The target is an ArnR1-like winged helix-turn-helix protein from Caldivirga, possibly a single domain of it. Its binding site spans two helices and the neighbouring loops and strands, mixing hydrophobic and charged side chains. The binder is an antibody Fv.

Target sequence: MVRRRSRVEIIMEILEYLSEGCSKPTKMSMALNLAYDRLDQMLQQLRGNGLVTYDGDSFCITHKGLELLREYQRFRRLAKSLGIDL

Starting design: VH: EVQLVESGAEVKKPGSSVKVSCKASGDTLDIYINSWVRQAPGQGLEWMGGIFVYLGKTNYAQKFQGRVTITADESTSTAYMELSSLRSEDTAVYYCARFPFYVEEEDDNKPKKNVWGQGTTVTVSS VL: QSALTQPASVSGSLGQSVTISCTGSSSDFKKFSSYSWYQQHPGKAPNLMIYDSKRHSGVSNRFSGSKSGNTASLTISGLQAEDEADYYCSSLHRRRMWVFGGGTKLTVL

The two are predicted to dock like this:
């Protein structure tokens, strides 16, 4: 059975996806397996927090978004090394 | 001004490995991808792979997957490319380059940097 | 062999204009969203001329880039002798990967 992703997991998947290039919400919805409305709501929140930007066509990750992603990945690696399954 | 200085030319036998270094001088940590591009004699440019040091993520061209390893040492500002199981067709000039990584702060006030090393000639012959 | 196709050579007379094309396959059209043009003189490393339709710092306004459909174009106006070089296009694919075209030799007559 596939587990539901937490909100934090989905946010980090969005940030990791955008760390590989700017993208349009329609492509992201398909790639991340997210309903468009839910994805758009999360993108607007990330934009409001300065983690992504929107240029009228595509969303792009900011330096702040990259920093959050890096700290999350560091945390996950440490947890895994200590036997904590995230 | 940033300069990329590569290690010296190498002559290798088939089946061996080569490891080329790429040291950034005058460098500050910027968000770039350290890339490796080779050019065989009389041939075009061929992207081999790169490392996004900030996230520790590597990507390799499919042709080189399994033979190439790209690493970086942030403390010495040096990146490395190792190519194993060398063949005569691997004879080429190997360039390191910093390819720009897009980020929101790539506005009109921050020009994109694209810097190439001088190239390292690797000759593979028996 | 490359997913980006360039003519092997082009020529133009001093003072004239030339255009070098770079065409991707239909499947590459969606991935061909950021393109670059490089100039390479014999024995030297390539130099970036155009990134995403913008001239790189210090590049003459005689160089311009454009894109239409799955074809990117580099136009060099007012040809000078020093423009004689090899020119490569490249495209950024998602996943921080690049592809180069096969290169075009420009001869200035």
């Amino acid at each position: 059975m596939v587990r539901r992703r937490s909100r934090v997991e989905i946010i980090m998947e969005i940030l990791e996806y955008l760390s590989e290039g700017c993208s349009k919400p329609t492509k992201m919805s398909m790639a991340l397996n997210l309903a468009y409305d839910r994805l758009d709501q999360m993108l607007q929140q990330l934009r409001g927090n300065g983690l992504v930007t929107y240029d009228g066509d595509s969303f792009c990750i900011t330096h702040k978004g990259l920093e959050l992603l890096r700290e999350y990945q560091r945390f996950r690696r440490l947890a895994k090394s200590l036997g904590i399954d995230l | 001004e940033v300069q990329l200085v590569e290690s010296g030319a190498e002559v290798k036998k088939p089946g061996s490995s080569v490891k080329v270094s790429c040291k950034a001088s005058g460098d500050t940590l910027d968000i770039y991808i350290n890339s490796w591009v080779r050019q065989a004699p009389g041939q075009g440019l061929e992207w081999m792979g790169g490392i996004f040091v900030y996230l520790g993520k590597t990507n390799y061209a499919q042709k080189f997957q399994g033979r190439v390893t790209i690493t970086a040492d942030e403390s010495t500002s040096t990146a490395y490319m190792e190519l194993s199981s060398l063949r005569s067709e691997d004879t080429a000039v190997y360039y390191c380059a910093r390819f720009p990584f897009y980020v929101e702060e790539e506005d009109d006030n921050k020009p994109k940097k694209n810097v190439w090393g001088q190239g390292t000639t690797v000759t593979v012959s028996s | 062999q490359s997913a980006l196709t360039q003519p092997a050579s082009v020529s133009g007379s001093l003072g004239q204009s030339v255009t070098i094309s770079c065409t991707g396959s239909s499947s590459d059209f969606k991935k061909f969203s950021s393109y670059s043009w490089y100039q390479q003189h014999p024995g030297k490393a390539p130099n970036l001329m155009i990134y995403d339709s913008k001239r790189h710092s210090g590049v003459s306004n005689r160089f311009s880039g454009s894109k239409s459909g799955n074809t990117a174009s580099l136009t060099i106006s007012g040809l000078q002798a020093e423009d004689e070089a090899d020119y490569y296009c490249s495209s950024l694919h998602r996943r921080r990967m690049w592809v180069f075209g096969g290169g075009t030799k420009l001869t200035v007559l």

All structures and binding effects described here are computed, not measured. Binder residues are marked HC (heavy chain) or LC (light chain) and numbered sequentially along each chain; unmarked residues are the target's. Each trial modifies the incumbent, the best design so far.

## Trial 1

Problem: Up, down, or flat: how do HC L to Y at position 55 and HC Y to G at position 102 affect predicted binding?

Solution: Sharply down, so the incumbent stays. HC L55 rests against R70, while HC Y102 touches G21 and C22 and hydrogen-bonds to the L18 backbone. The variant cannot be placed reliably; crowding near R70 or a floppier loop could be responsible.

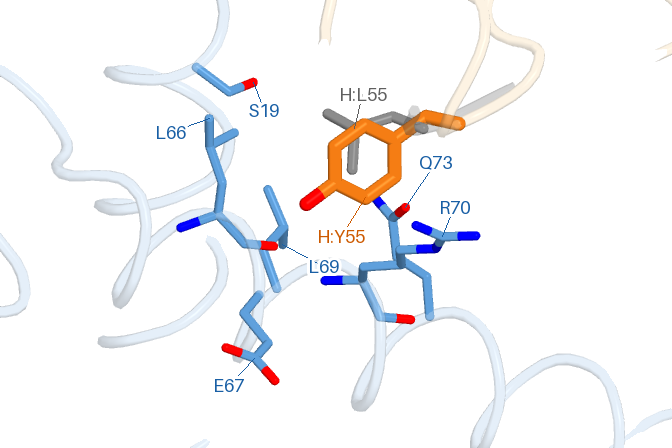
HC L to Y at position 55 near L66 and R70, overlaid on the earlier pose, with the old side chain gray, the new orange and target residues blue. Throughout, dashed lines are the polar contacts of just the one model drawn; the discussion ignores those that don't recur across predictions.

## Trial 2

Problem: Assess whether HC F to V at position 52 with LC R to V at position 95 is likely to gain or lose affinity.

Solution: Likely to lose a great deal; neither mutation is kept. HC F52 covers L66 and LC R95 lies against E20. No dependable pose emerges, but valine plausibly falls short of both partners.

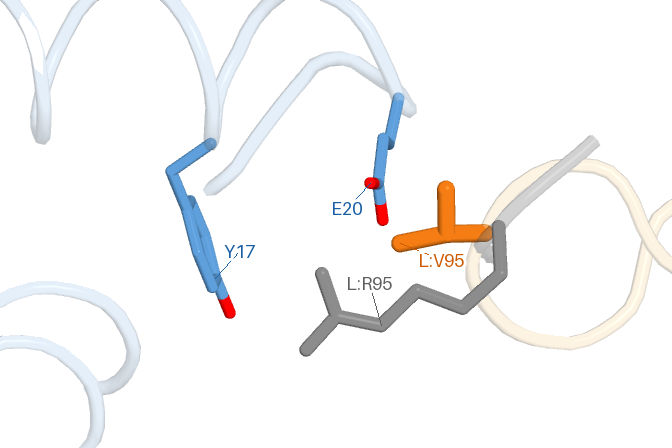
LC R to V at position 95 near Y17 and E20, overlaid on the earlier pose.

## Trial 3

Problem: Should I prioritize HC Y to E at position 54, HC K to N at position 57 and HC Y to S at position 102?

Solution: No, predicted binding falls steeply. The mutations remove the HC Y54 ring from L66, E67 and R70, the HC K57 charge paired with E16, and the HC Y102 ring. The new arrangement is uncertain, though glutamate might repel E67.

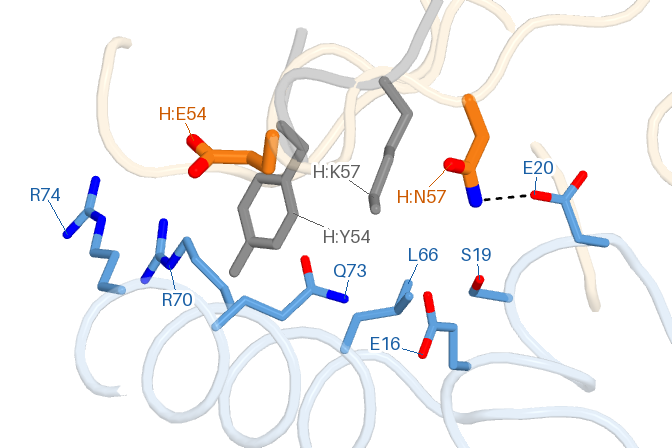
HC Y to E at position 54 and K to N at position 57, with E16, L66 and R70.

## Trial 4

Problem: What's the verdict on HC I to D at position 31 with LC R to G at position 94?

Solution: Unfavourable, with much weaker predicted binding. In the incumbent, which stays, HC I31 meets H63 and L66, and LC R94 meets Y17. The variant's placement is unresolved. Aspartate may suit that hydrophobic contact poorly, and glycine offers Y17 no side chain.

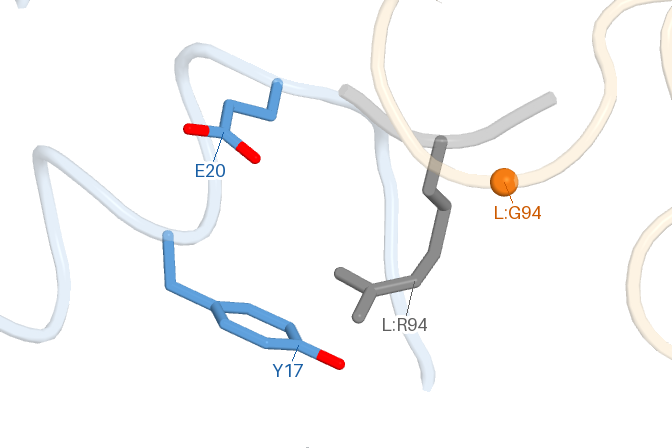
LC R to G at position 94 near Y17 and E20, overlaid on the earlier pose.

## Trial 5

Problem: Which binds more tightly in the model: the incumbent, or a variant with HC Y to R at position 54, HC K to S at position 57 and HC E to Y at position 105?

Solution: The incumbent, by far. Arginine could repel R70, serine cannot form the E16 salt bridge, and tyrosine replaces a residue hydrogen-bonded to the H63 backbone. Without a trustworthy pose, these remain possible explanations.

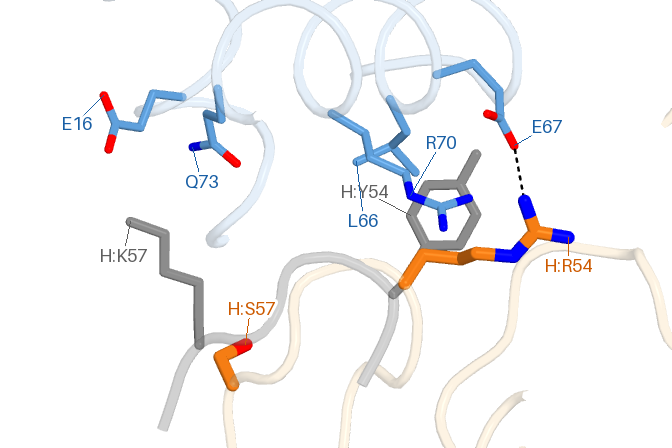
HC Y to R at position 54 and K to S at position 57, with E16, E67 and R70.

## Trial 6

Problem: Does predicted binding go up, down, or stay flat with HC Y to V at position 54 and HC V to L at position 103?

Solution: Far down, and the pair is dropped. HC Y54 spans L66, E67 and R70, while HC V103 touches T62, H63 and L66. Valine probably cannot cover what the ring does, but the variant has no clear pose and neither mutation is isolated.

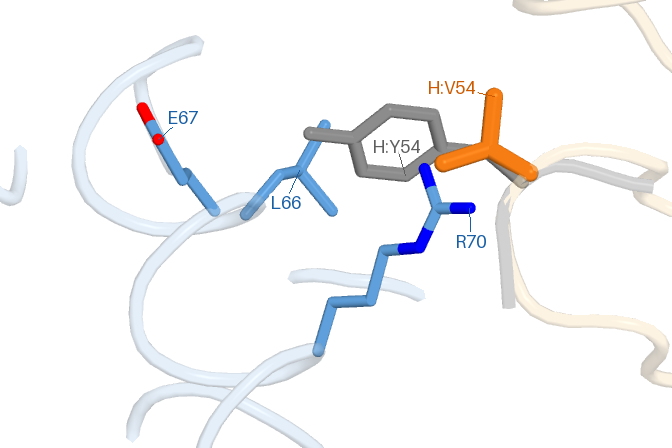
HC Y to V at position 54 near L66, E67 and R70, overlaid on the earlier pose.

## Trial 7

Problem: Is affinity likely to rise or fall with HC Y to P at position 102, HC E to S at position 104 and LC R to N at position 94?

Solution: Likely neither; affinity probably holds, and the incumbent remains. HC P102 loses the L18 hydrogen bond and only grazes G21, LC N94 leaves Y17, and HC I31 leaves L66. In apparent compensation, HC S104 keeps T53 and bonds backbone to backbone with I61, while LC R95 takes over Y17. HC Y102 thus looks replaceable in this combination.

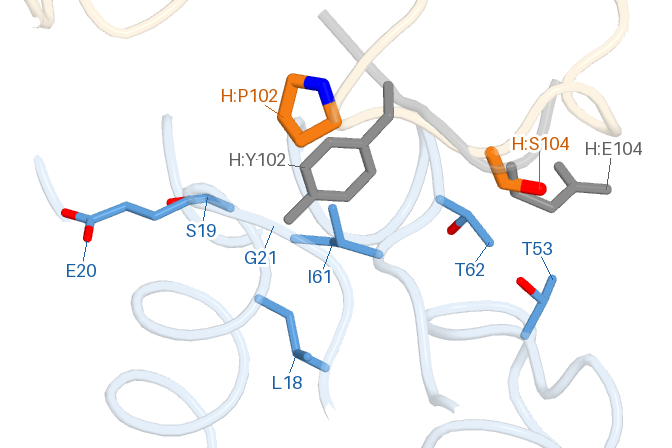
HC Y to P at position 102 and E to S at position 104, with G21, T53 and I61.

## Trial 8

Problem: Should I prioritize HC Y to F at position 102, LC R to Y at position 94 and LC R to G at position 95?

Solution: No, expected binding drops greatly. Phenylalanine lacks the hydroxyl that probably bonds to L18, and the arginines facing Y17 and E20 both disappear. No convincing pose results, but losing positive charge beside acidic E20 may matter.

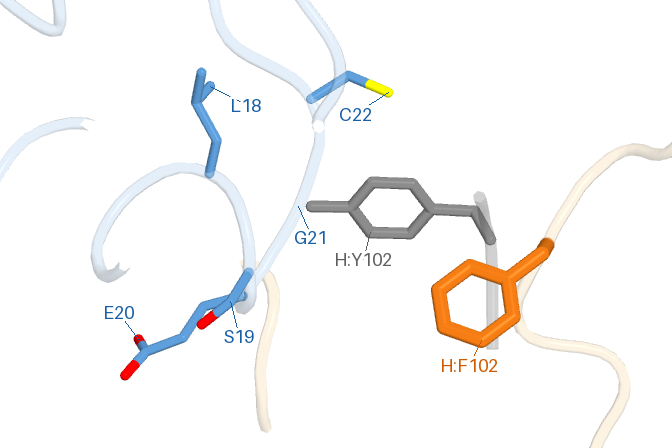
HC Y to F at position 102 near L18, G21 and C22, overlaid on the earlier pose.

## Trial 9

Problem: What's the verdict on HC L to I at position 55, HC Y to V at position 102 and LC F to Y at position 32?

Solution: Unfavourable: predicted binding weakens, so none is kept. HC I55 adds L69 to its R70 contact and LC Y32 newly reaches C22, but HC V102 loses steady contact altogether. The added packing apparently fails to offset that loss or a cost of isoleucine's shape.

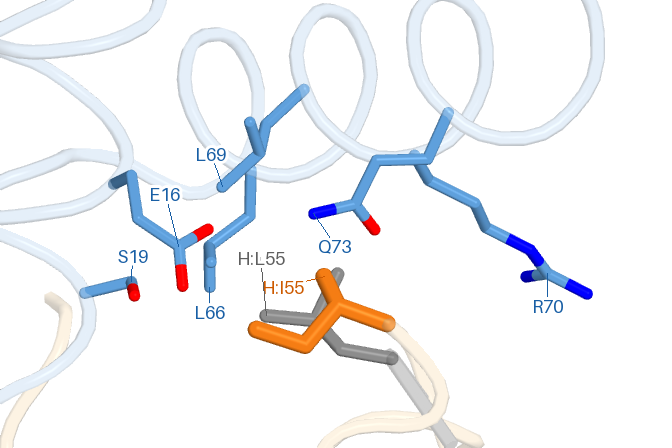
HC L to I at position 55, with L66, L69 and R70.

## Trial 10

Problem: Compare the incumbent with a variant carrying HC F to V at position 52 and LC R to K at position 95: which is predicted to bind more tightly?

Solution: The incumbent does. Lysine preserves the charge near E20, and the setback is milder than with valine there in trial 2, suggesting that a long, positive side chain helps. Both variants lack a reliable pose, perhaps because both take the HC F52 ring away from L66.

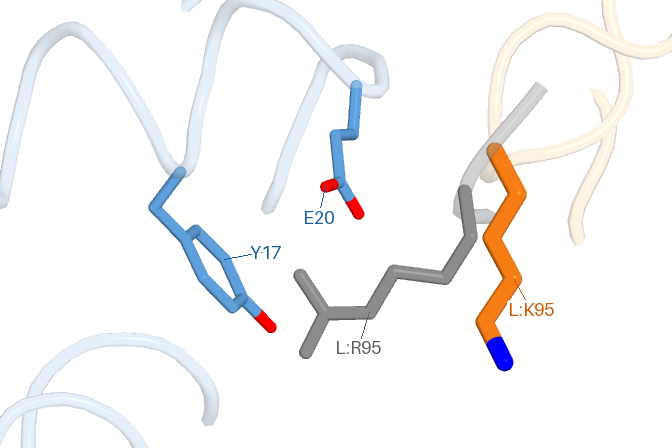
LC R to K at position 95, with Y17 and E20.

## Trial 11

Problem: Up, down, or flat: what happens to computed binding with HC V to L at position 103 and HC E to K at position 105?

Solution: Up, and this variant becomes the incumbent. HC L103 retains H63 from valine's contacts with T62, H63 and L66. HC K105 leaves H63 and brushes D55, D57 and C60, where positive charge plausibly suits the aspartates. Elsewhere, HC L55 gains L66 and L69, HC K57 gains a salt bridge with E20, and HC Y102 leaves C22. Neither mutation can be credited alone, but the leucine's presence here points to losing HC Y54 as the likelier trouble in trial 6.

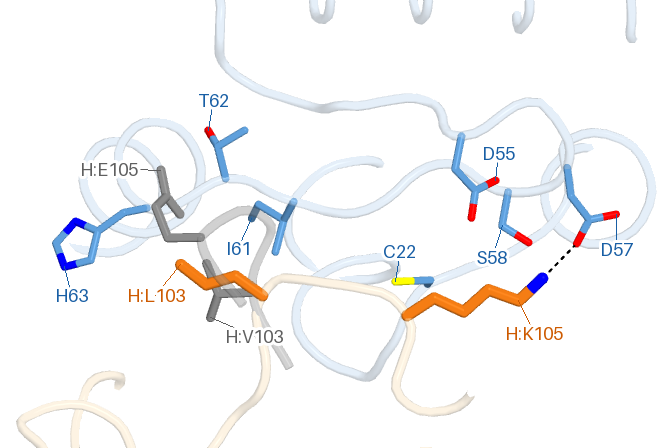
HC V to L at position 103 and E to K at position 105, with D55, D57 and H63.

## Trial 12

Problem: Assess the likely change in affinity from HC F to L at position 52, HC Y to R at position 54 and HC E to D at position 104.

Solution: A large loss is likely, so the incumbent stands. HC L52 gives up L66 and merely skims S19. HC R54 pairs with E67 but leaves L66 and sits close to the like-charged R70. HC D104 loses a faint C60 contact. The binder shifts, gaining contacts that include an HC E74 salt bridge with R70 but breaking the LC R94 hydrogen bond to C22. The new charge pairs seem a poor substitute for aromatic cover over L66.

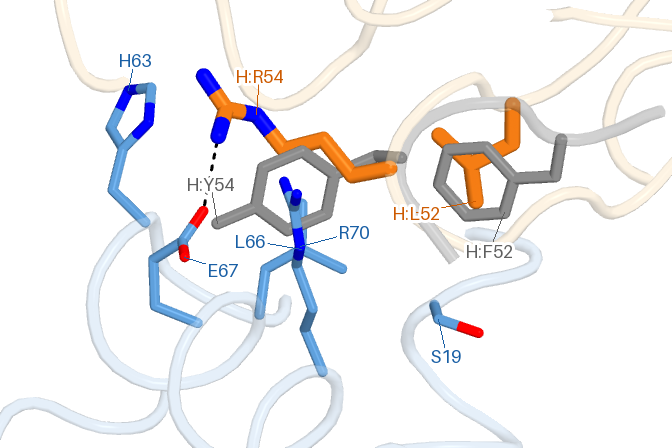
HC Y to R at position 54 and F to L at position 52, with L66, E67 and R70.

## Trial 13

Problem: Does HC F to T at position 101 with LC R to Q at position 94 deserve priority?

Solution: No, modelled binding falls. In the current incumbent, HC F101 touches L66, and LC R94 lies along Y17, E20 and G21, hydrogen-bonding to the backbones of Y17, G21 and C22. Neither replacement holds a steady contact. Glutamine probably lacks the reach and donor groups to match arginine, and gains elsewhere, such as LC R95 bonding to Y17, appear insufficient.

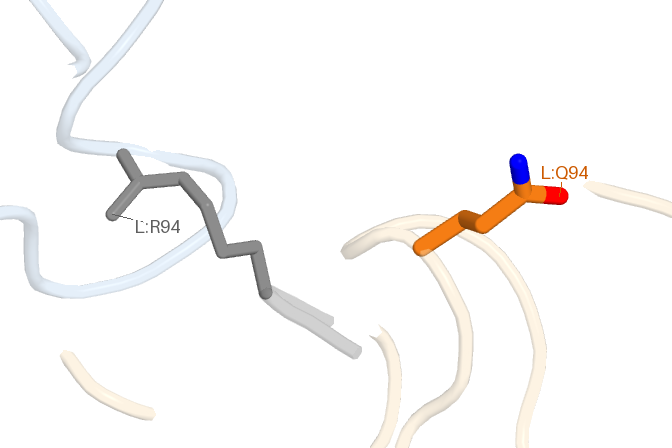
LC R to Q at position 94, with the old binder overlaid on the new pose and no target residue within drawing range.

## Trial 14

Problem: What's the verdict on HC L to I at position 55 with HC F to K at position 101?

Solution: Strongly unfavourable for predicted binding; both are discarded. HC I55 keeps L66 but loses L69 and R70, and HC K101 trades L66 for glancing contact with S19 and G21. HC I31 also leaves L66 and LC R94 leaves Y17, although the neighbouring LC arginines and HC E74 gain contacts. Thinner hydrophobic packing around L66 is a plausible cause.

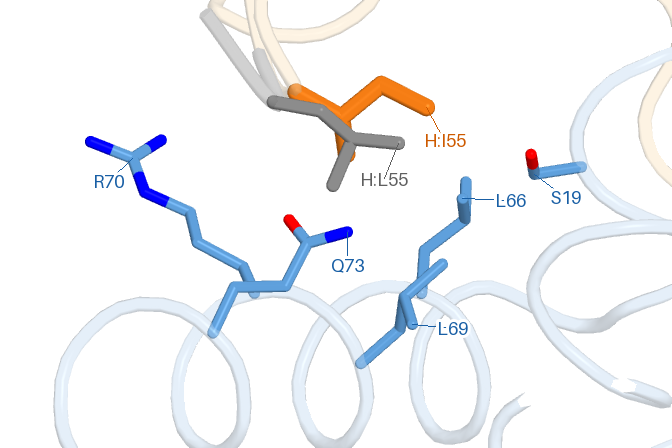
HC L to I at position 55, with S19, L66, L69 and R70.

## Trial 15

Problem: Which is expected to bind more tightly: the incumbent, or a variant with HC I to L at position 31, HC I to T at position 33 and HC V to P at position 53?

Solution: The variant, which becomes the incumbent. HC L31 keeps L66 and lets go of H63, while HC positions 33 and 53 make no lasting target contact before or after. The contacts do not explain the gain. Proline might stiffen the loop carrying HC F52, HC Y54 and HC L55, but its effect is not isolated.

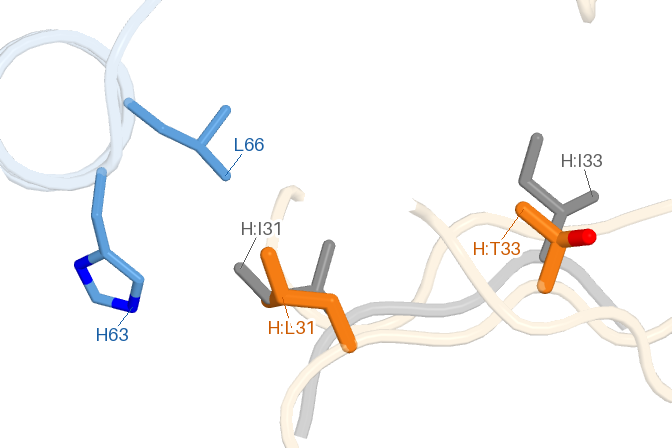
HC I to L at position 31 and I to T at position 33, with H63 and L66.

## Trial 16

Problem: Up, down, or flat: how does predicted binding respond to HC D to S at position 30, HC K to Q at position 112 and LC R to K at position 96?

Solution: Down, leaving the incumbent in place. LC R96 forms a salt bridge with E20, which lysine hardly reaches despite its equal charge. Neither HC position steadily touches the target before or after. The pose moves: LC R95 gains Y17 and G21, but HC L31 loses L66, HC L103 loses T62 and HC K105 loses its salt bridge with D57. Arginine's longer reach may matter, as may indirect effects of the HC mutations.

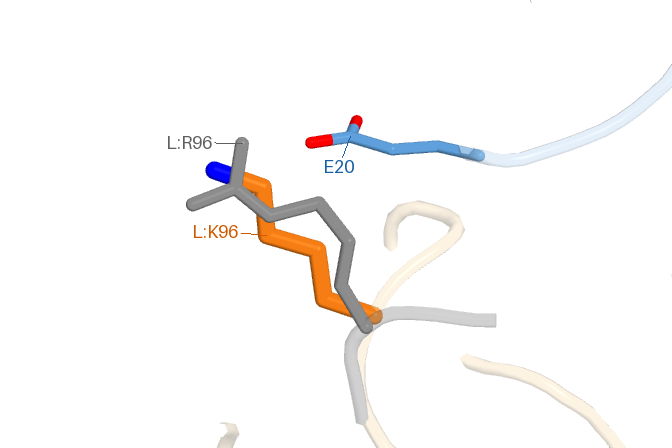
LC R to K at position 96, with E20.

## Trial 17

Problem: Assess whether HC L to I at position 55 with HC D to L at position 108 is likely to gain or lose affinity.

Solution: Likely to lose affinity; neither is carried forward. HC I55 holds L69 and R70 but loses L66, and HC L103 slips off T62. HC position 108 has no steady contact either way. Isoleucine branches nearer the backbone than leucine and may fit this helix less well, consistent with trials 9 and 14, though it is never tested alone.

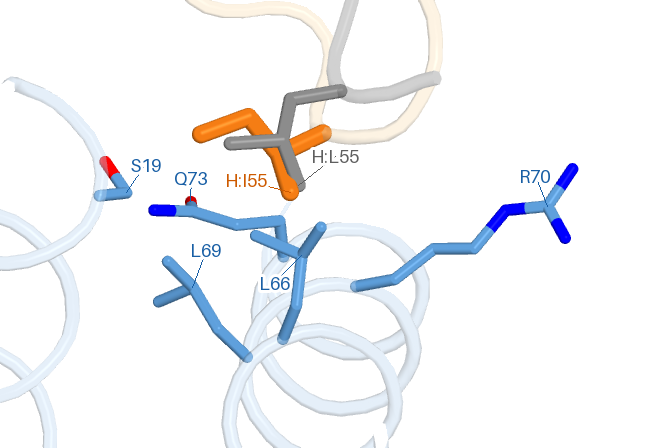
HC L to I at position 55, with L66, L69, R70 and Q73.

## What the predictions favour

The best design is the trial 15 variant, which is predicted to bind far better than the start, with moderate confidence in its interface. Its mutations are all in the HC: I to L at position 31, I to T at position 33, V to P at position 53, V to L at position 103 and E to K at position 105.

Final design: VH: EVQLVESGAEVKKPGSSVKVSCKASGDTLDLYTNSWVRQAPGQGLEWMGGIFPYLGKTNYAQKFQGRVTITADESTSTAYMELSSLRSEDTAVYYCARFPFYLEKEDDNKPKKNVWGQGTTVTVSS VL: QSALTQPASVSGSLGQSVTISCTGSSSDFKKFSSYSWYQQHPGKAPNLMIYDSKRHSGVSNRFSGSKSGNTASLTISGLQAEDEADYYCSSLHRRRMWVFGGGTKLTVL

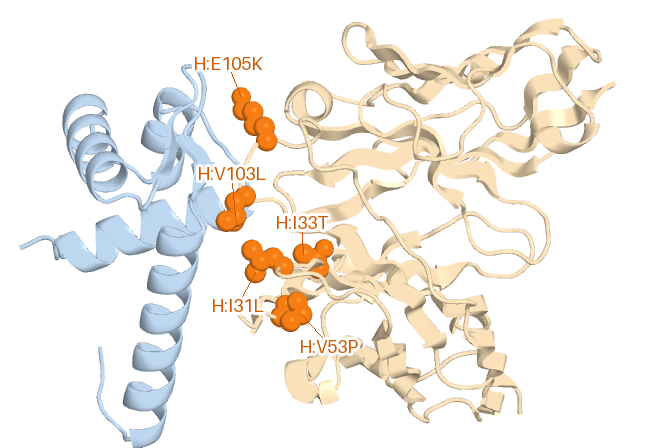
The whole final complex, with the target pale blue, the binder pale orange and side chains that differ from the start as orange spheres.

Because every trial combines mutations, preferences at single positions are inferences. The predictions favour hydrophobic cover around L66: aromatic rings at HC positions 52 and 54, leucines at HC positions 31 and 55, and HC L103 beside T62 and H63. HC T33 and HC P53 may support these contacts indirectly, and both variants replacing HC F101 fare worse.

Around that patch, they favour complementary charges. HC K57 pairs with E16 and E20, HC K105 with D55 and D57, and HC E74 with R70. Arginines at LC positions 94 to 96 gather around E20, with LC R94 also bonding to the nearby target backbone.

The predictions argue against small or charged replacements for the rings near L66, isoleucine at HC position 55, positive charge beside R70, and generally against shortening or neutralizing the basic side chains facing E16 and E20.